Learning to read a binder interface on an excisionase-family DNA binding domain

The target is a DNA binding domain protein of the excisionase family, from Sporomusaceae, and the sequence shown may be one domain of it. The binder is a minibinder of 93 residues. Structures and outcomes alike are computed here, never measured, so whether any of these designs really binds is unknown.

Target sequence: MTCKCGIDLTPKAKFCPECGTPAPKPEPLKESKIEEILTTYEAAEFLKISRWKIYDLIRKKQIPFKEVGTQKRFVKARLIEWMQV

Starting binder: SYKMIADDIYEEVKNNNLSEKTLAYYLEIIIMIYLDVFNNPEIEADREFLIILADAAELTAYKYAQKTDDEEEKTDALELARYIVEEVEQYLN

Here is the predicted structure of the unmutated complex.
Amino acid sequence: MTCKCGIDLTPKAKFCPECGTPAPKPEPLKESKIEEILTTYEAAEFLKISRWKIYDLIRKKQIPFKEVGTQKRFVKARLIEWMQV
Amino acid sequence: SYKMIADDIYEEVKNNNLSEKTLAYYLEIIIMIYLDVFNNPEIEADREFLIILADAAELTAYKYAQKTDDEEEKTDALELARYIVEEVEQYLN
């Protein structure tokens, strides 16, 4: 990785030591569908639990979701992060 | 209105031999109404409505469980309906 000022940066560098410019962002891993939005049914399939367990987690306020009108929507990336906690 | 929807579902479930798919659909509607009412204090819910909602949840989950071959689905549906009934009873008492 090379800074705009011509100094080589380590792969972990967040800032250039010479100019203070934020390091160029590494090209993201081939992640597709991180922004994928799931219905309750799809979230249950993704998490490999029953839809009723999804509703129970919603009741307990223990799963990240967004309301769109009366419907629940789940961002797949947020579910992945939630599972790691 | 939520009360009319819950009452219609209760009557349909009580009076008809419905498929697993239809019972699951109705149960989801009942659960969504419950979640909306109990998470939004601005939604008015009288005693009669809450009783109908609890009765609909209990009956629909019971009949769904009779038609479901998946033990996890059956157990989870019945457990969630029980929580709904218990919360309504606590709210009214």
């Amino acid at each position: 990785m090379t800074c705009k000022c011509g100094i080589d940066l380590t792969p972990k560098a967040k800032f250039c030591p010479e100019c203070g410019t934020p390091a160029p962002k590494p090209e993201p891993l081939k992640e597709s569908k991180i922004e994928e939005i799931l219905t309750t049914y799809e979230a249950a399939e993704f998490l490999k639990i029953s839809r009723w367990k999804i509703y129970d987690l919603i009741r307990k306020k223990q799963i990240p979701f967004k309301e769109v009108g009366t419907q629940k929507r789940f961002v797949k990336a947020r579910l992945i992060e939630w599972m790691q906690v | 209105s939520y009360k009319m929807i819950a009452d219609d579902i209760y009557e349909e479930v009580k009076n008809n031999n419905l498929s697993e798919k239809t019972l699951a659909y109705y149960l989801e509607i009942i659960i969504m109404i419950y979640l909306d009412v109990f998470n939004n204090p601005e939604i008015e819910a009288d005693r009669e409505f809450l009783i109908i909602l609890a009765d609909a949840a209990e009956l629909t989950a019971y009949k769904y469980a009779q038609k479901t071959d998946d033990e996890e689905e059956k157990t989870d549906a019945l457990e969630l309906a029980r929580y709904i009934v218990e919360e309504v009873e606590q709210y009214l008492n």

The site on the target is mostly helical: Arg51, Trp52, Lys53, Tyr55, Asp56, Ile58 and Arg59. Around them lie the loop residues Ile49, Ser50, Lys61 and Thr70, and Lys72 on a strand. It therefore mixes aromatic surface with positive charge. The binder meets it mainly with its helices 2 and 4. Each mutant below is compared with the baseline, the best design so far, which at first is the starting binder.

Could you say whether E28V with E73L is a favourable change for binding the target? In the baseline, the binder's Glu28 (helix 2) forms a salt bridge with target Arg51, hydrogen-bonds to Tyr55 and touches Trp52. Glu73 (helix 4) also pairs with Arg51, hydrogen-bonds to Trp52 and lies against Ser50.

Result: No, unfavourable; predicted binding is much weaker, and the baseline stays. The model gives no trustworthy placement for the mutant, so its new contacts are unknown. A likely reason is that both mutations remove negative charge facing Arg51.

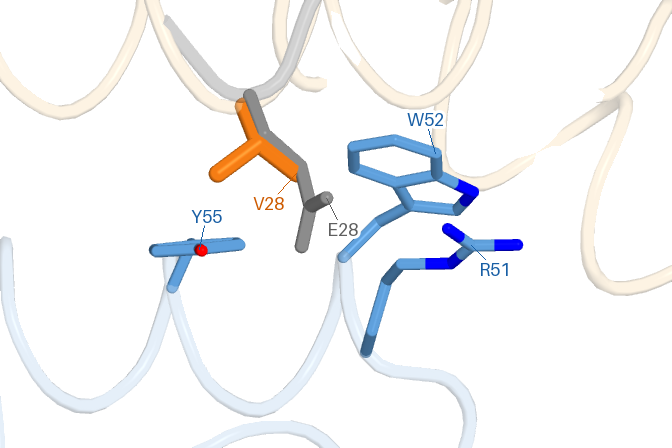
Close-up of E28V, laid onto the earlier design's pose, with the old side chain gray, the new one orange, and target Arg51, Trp52 and Tyr55 blue. The close-ups each come from a single predicted structure, whose polar contacts are dashed; a bond that most other predictions lack is treated as absent in the text.

What do A24R, L35K and A77Y together do to the binder's affinity for the target? Ala24 (helix 2) and Ala77 (helix 4) both sit against target Trp52, while Leu35 (helix 2) rests on Arg59.

Result: They lower it, by a large predicted margin, and the baseline is kept. The mutant's binding position is too uncertain to read. Perhaps the larger side chains crowd Trp52 and the new lysine's charge is unwelcome near Arg59, but the three mutations cannot be separated.

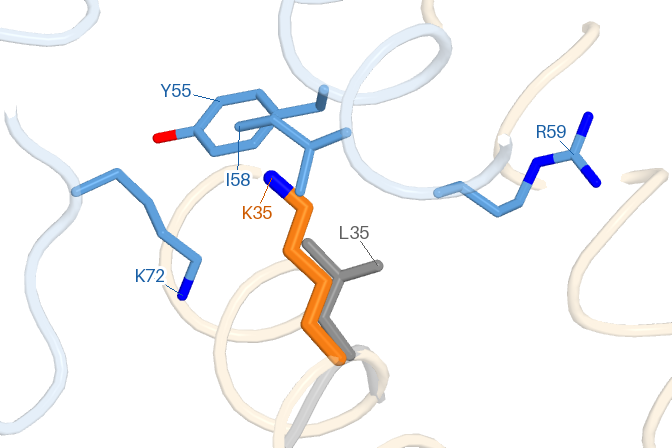
Close-up of L35K, laid onto the earlier design's pose, with target Tyr55, Ile58, Arg59 and Lys72.

Would the E28I, Y83F mutant hurt the binder's grip on the target? Glu28 has the Arg51, Trp52 and Tyr55 contacts already described. Tyr83 (helix 4) lies against target Arg59.

Result: Yes, it is predicted to weaken binding greatly, so the baseline is unchanged. Again no dependable pose emerges. Isoleucine cannot offer Arg51 a negative charge, which may be part of the cost; the share due to Y83F is unknown.

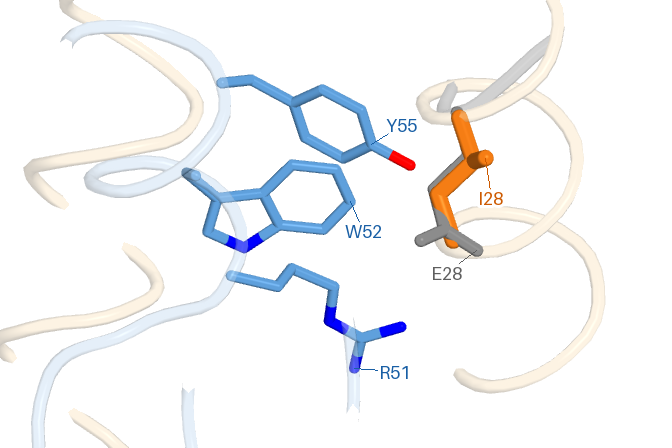
Close-up of E28I, laid onto the earlier design's pose, with target Arg51, Trp52 and Tyr55.

Can E79N with E87D be regarded as beneficial for engagement of the target? Both residues are on helix 4. Glu79 only grazes target Lys53, and Glu87 has no lasting contact with the target.

Result: Yes, the pair is beneficial, with a plain predicted gain, and this mutant becomes the new baseline. Asp87 now forms a salt bridge with target Arg59, while Asn79 touches nothing steadily. Elsewhere, Leu80 gains contact with Trp52 and Tyr83 with Asp56. The new charge pairing probably helps, though the mutations were made together.

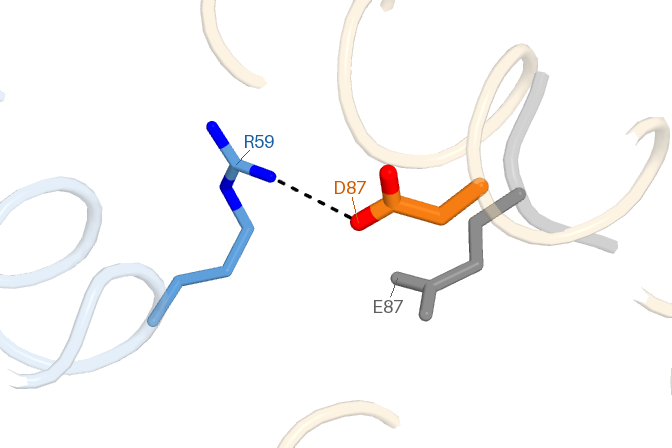
Close-up of E87D, with target Arg59.

Could you say whether I31Q with L80Y favours binding the target? Ile31 (helix 2) nestles against target Trp52 and Tyr55; Leu80 (helix 4) touches Trp52 and Asp56.

Result: No, unfavourable; the predicted loss is large and the baseline stands. Gln31 keeps Tyr55 but loses Trp52. Tyr80 reaches Tyr55, Asp56 and Arg59, yet it too gives up Trp52. Leu35 loses Ile58, and Asn39 loses its hydrogen bond to Lys61. The lost nonpolar cover over Trp52 is a plausible cause.

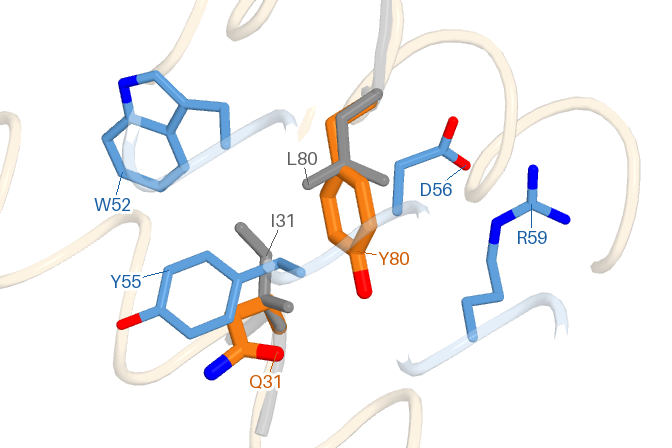
Close-up of L80Y and I31Q, with target Trp52, Tyr55, Asp56 and Arg59.

What do E28S and E73Y do to the binder's affinity for the target? Both glutamates form salt bridges with target Arg51. Glu28 also contacts Trp52 and Tyr55, and Glu73 hydrogen-bonds to Trp52.

Result: They lower it sharply, by prediction, and the baseline carries on. The model cannot place this mutant reliably. Neither serine nor tyrosine carries the negative charge that suits Arg51, so losing both acids is a reasonable suspect.

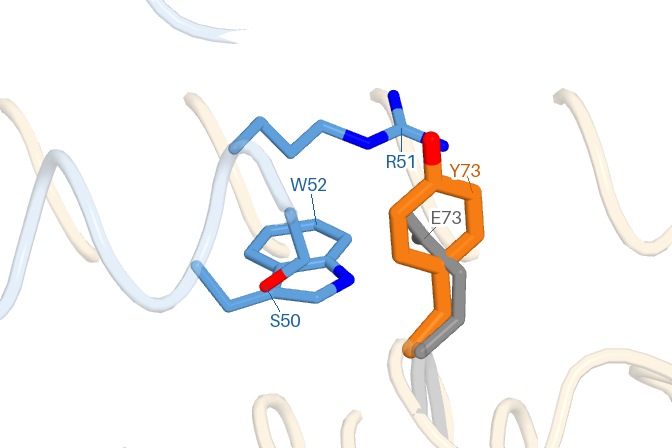
Close-up of E73Y, laid onto the earlier design's pose, with target Ser50, Arg51 and Trp52.

Would the E28Q, D87S mutant hurt the binder's grip on the target? Here Glu28 pairs with target Arg51, and Asp87 pairs with target Arg59.

Result: Yes, a much weaker grip is predicted; the baseline remains. Gln28 still touches Trp52 and Tyr55, but its salt bridge is gone, and Ser87 makes no steady contact. Tyr83 gains a hydrogen bond to Arg59, while Tyr34 loses Arg59, Leu35 loses Ile58 and Leu80 loses Trp52. Glutamine is close to glutamate in size, which hints that charge matters more than shape.

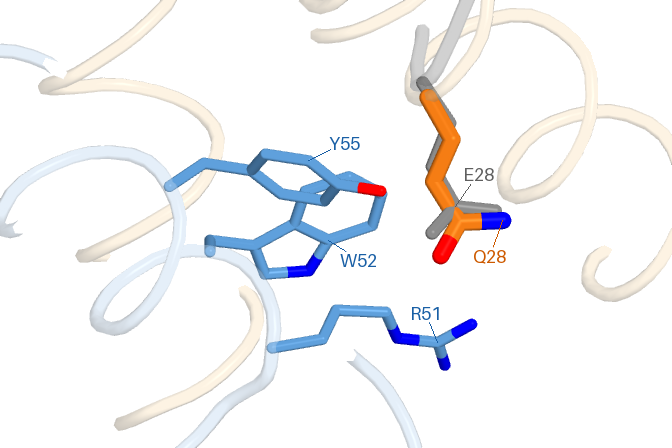
Close-up of E28Q, with target Arg51, Trp52 and Tyr55.

Can E72K with Y83I be regarded as beneficial for engagement of the target? The binder's Glu72 (helix 4) skims target Ile49 and Ser50. Tyr83 touches Asp56 and Arg59.

Result: No, it is inconsequential; predicted binding is about the same, and the baseline is not replaced. The binder's Lys72 side chain hydrogen-bonds to the backbone of target Lys48 and lies on Ile49. Ile83 keeps Arg59 but not Asp56. Leu35 loses Ile58, and Asp87 loses its salt bridge with Arg59. Gains and losses may roughly cancel.

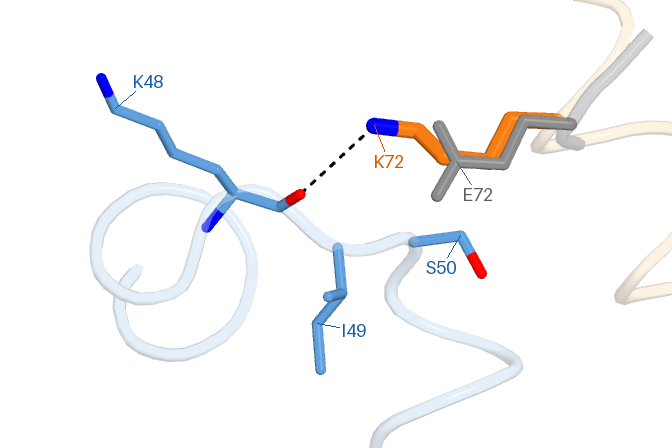
Close-up of E72K, with target Lys48, Ile49 and Ser50.

Could you say whether A24Q with D76N is a favourable change for binding? Ala24 lies against target Trp52. Asp76 (helix 4) hydrogen-bonds to Ser50 and also touches Trp52.

Result: No, unfavourable, with a large predicted drop; the baseline holds its place. No clear contacts can be assigned to either new residue. Glutamine is bulkier and more polar than alanine, which may fit poorly beside Trp52, but D76N could be equally to blame.

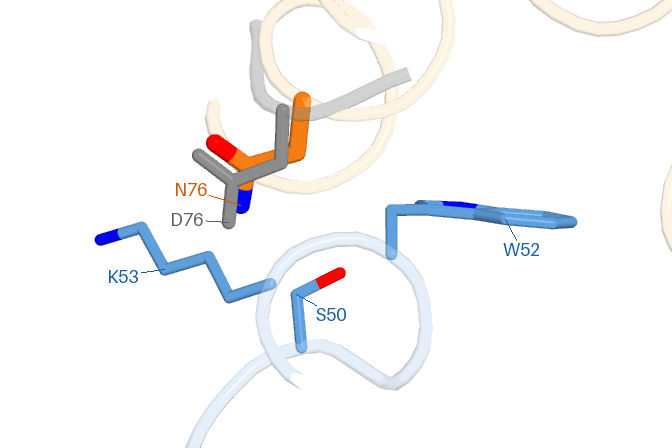
Close-up of D76N, with target Ser50, Trp52 and Lys53.

What do A24L and E28F do to the binder's affinity for the target? Ala24 meets target Trp52, and Glu28 holds Arg51 while contacting Trp52 and Tyr55.

Result: They lower it, and the predicted fall is large, so the baseline is retained. The mutant's pose is unresolved. Phenylalanine might seem a match for the aromatic Trp52 and Tyr55, but it leaves Arg51 without its acidic partner, a likely weakness.

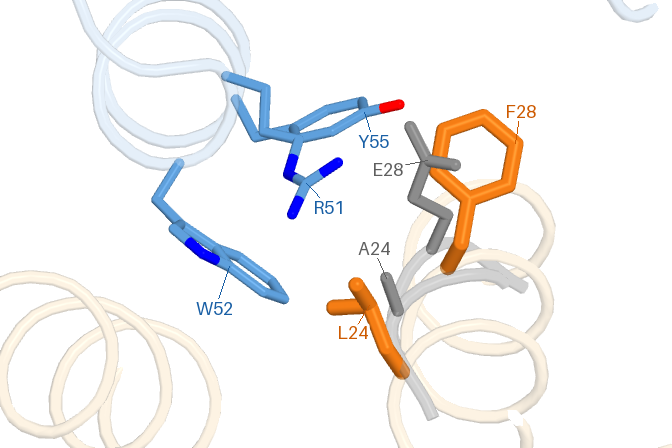
Close-up of E28F and A24L, with target Arg51, Trp52 and Tyr55.

Would the L35F, A77M mutant hurt the binder's grip on the target? Leu35 covers target Ile58 and Arg59, and Ala77 sits against Trp52.

Result: Yes, binding is expected to be far weaker; the baseline does not move. The model offers no firm view of the new contacts. Both replacements are nonpolar but larger, so crowding is a fair guess.

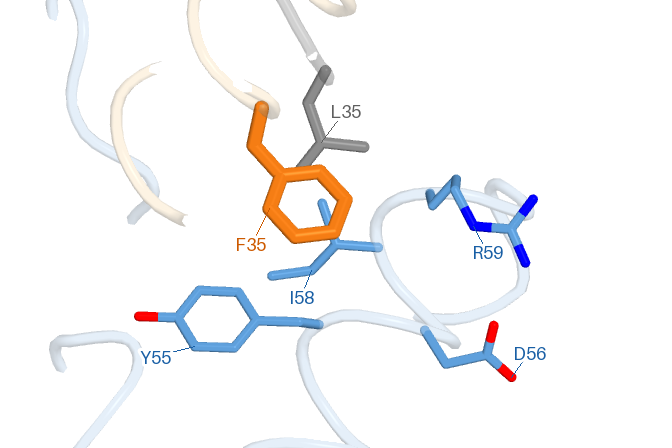
Close-up of L35F, with target Tyr55, Asp56, Ile58 and Arg59.

Can E28Y with L80W be regarded as beneficial for engagement of the target? Glu28 has its salt bridge to target Arg51 and its contacts with Trp52 and Tyr55. Leu80 touches Trp52 and Asp56.

Result: No, it is detrimental, heavily so by prediction, and the baseline survives. Where the new side chains settle is unclear. The missing acid at 28 and the extra bulk at 80 are both candidates, and this mutant cannot tell them apart.

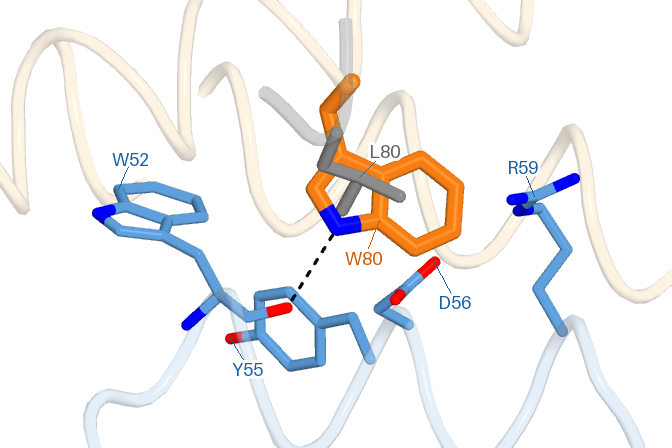
Close-up of L80W, with target Trp52, Tyr55, Asp56 and Arg59.

Could you say whether L23N with L27F is favourable for binding the target? Both residues are on helix 2. Leu23 has no steady contact with the target, while Leu27 lies against Trp52.

Result: Yes, favourable; a plain improvement is predicted, and this mutant is the new baseline. Phe27 keeps the contact with Trp52, and Asn23 still touches nothing steadily. Glu73 loses its salt bridge with Arg51. An aromatic partner for Trp52 may help, but the contacts alone do not explain the gain.

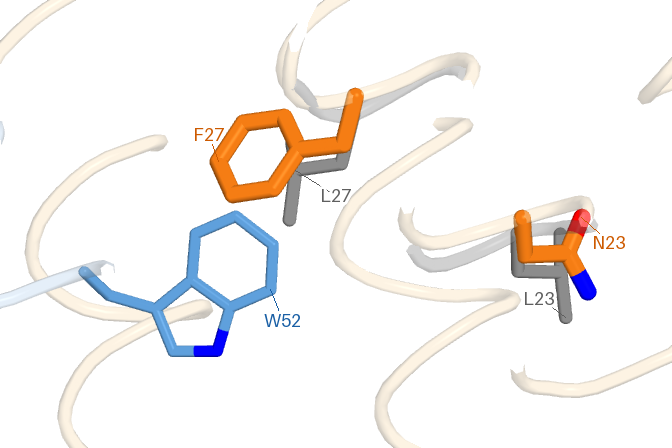
Close-up of L27F and L23N, with target Trp52.

What do E28R and Y64F do to the binder's affinity for the target? Glu28 pairs with target Arg51 and contacts Trp52 and Tyr55. Tyr64 (helix 3) rests on Trp52.

Result: They lower it greatly, by prediction, and the baseline stays put. Arg28 keeps only Tyr55, while Phe64 still rests on Trp52. Glu73 regains its salt bridge with Arg51 and touches Trp52, evidently without making up the loss. A positive charge at 28 probably repels Arg51.

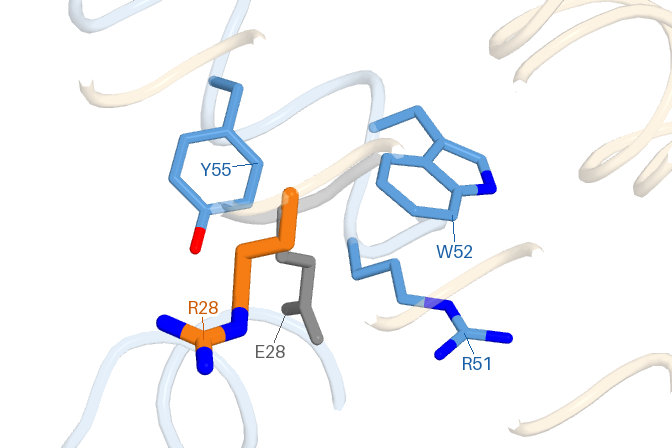
Close-up of E28R, with target Arg51, Trp52 and Tyr55.

Would the I9A, M32L, E72M mutant hurt the binder's grip on the target? Ile9 (helix 1) makes no steady target contact. Met32 (helix 2) brushes Thr70, and the binder's Glu72 brushes Ser50.

Result: No, it is predicted to improve it plainly, and this mutant becomes the baseline. Leu32 now lies against Tyr55, Met72 covers Ile49, and Leu35 gains Tyr55. Glu28 gives up Trp52, and Ala9 remains without contact. Added nonpolar contact is the likely benefit, shared among mutations that were not tested singly.

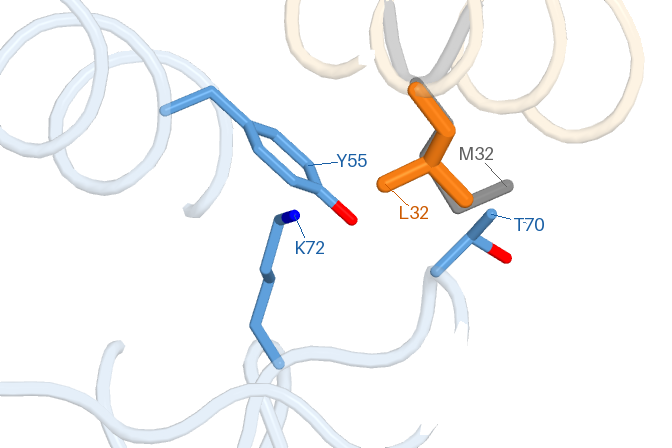
Close-up of M32L, with target Tyr55, Thr70 and Lys72.

Can Y2F, I31A and L35K be regarded as beneficial for engagement of the target? Tyr2 (helix 1) barely reaches target Thr70. Ile31 touches Trp52 and Tyr55, and Leu35 covers Tyr55, Ile58 and Arg59.

Result: No, they are detrimental, with a large predicted loss, and the baseline is kept. The mutant has no reliable pose. Trimming Ile31 and charging position 35 both likely erode the nonpolar contact.

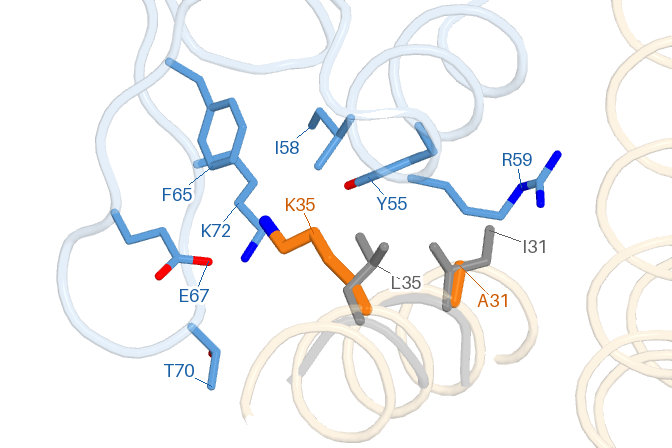
Close-up of L35K and I31A, laid onto the earlier design's pose, with target Tyr55, Ile58, Arg59, Phe65, Glu67, Thr70 and Lys72.

Could you say whether L32I, L35V and D87N together favour binding the target? Leu32 rests on target Tyr55, Leu35 spans Tyr55, Ile58 and Arg59, and Asp87 pairs with Arg59.

Result: No, unfavourable; predicted binding is much weaker, and the baseline is unchanged. The new contacts cannot be read with confidence. Asparagine lacks the charge for a salt bridge, and valine is smaller than leucine; either may matter.

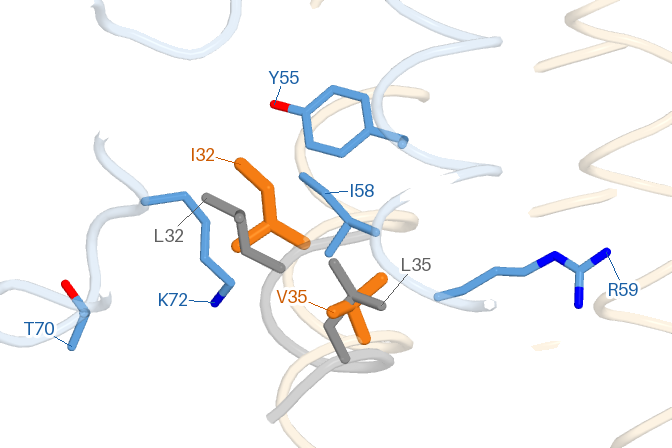
Close-up of L35V and L32I, with target Tyr55, Ile58, Arg59, Thr70 and Lys72.

The best design overall is therefore the mutant that brought in I9A, M32L and E72M, on top of E79N, E87D, L23N and L27F. It is predicted to bind far better than the starting binder, and the model is confident of its interface.

Final binder: SYKMIADDAYEEVKNNNLSEKTNAYYFEIIILIYLDVFNNPEIEADREFLIILADAAELTAYKYAQKTDDEMEKTDALNLARYIVEDVEQYLN

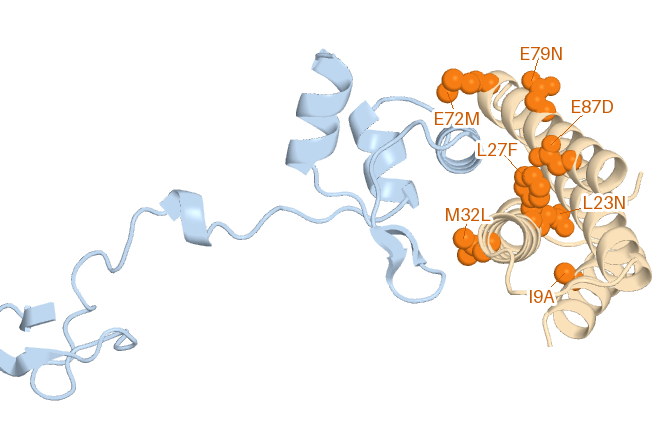
The whole final complex, target pale blue and binder pale orange, with the side chains that differ from the start as orange spheres.

What does this target want from a binder? The predictions favor an acid at binder position 28, facing target Arg51. Valine, isoleucine, serine, glutamine, phenylalanine, tyrosine and arginine all fare much worse there, though always alongside other mutations. Around target Trp52, they favor small alanines at 24 and 77, a nonpolar residue at 31, and leucine or, perhaps better, phenylalanine at 27. Leucine at 80 looks safer than tyrosine or tryptophan.

Over target Tyr55, Ile58 and Arg59, leucine at 35 is the consistent choice: lysine, phenylalanine and valine all appear in much weaker mutants. Leucine at 32 and methionine at 72 belong to the best design, but their separate worth is untested. Aspartate at 87 can pair with Arg59, yet one mutant holds steady without that salt bridge, so it looks helpful rather than essential. Glu73 and Asp76 are best kept, with less certainty. Avoid, then, stripping the acid that faces Arg51, adding bulk beside Trp52, and putting charge where leucine 35 sits.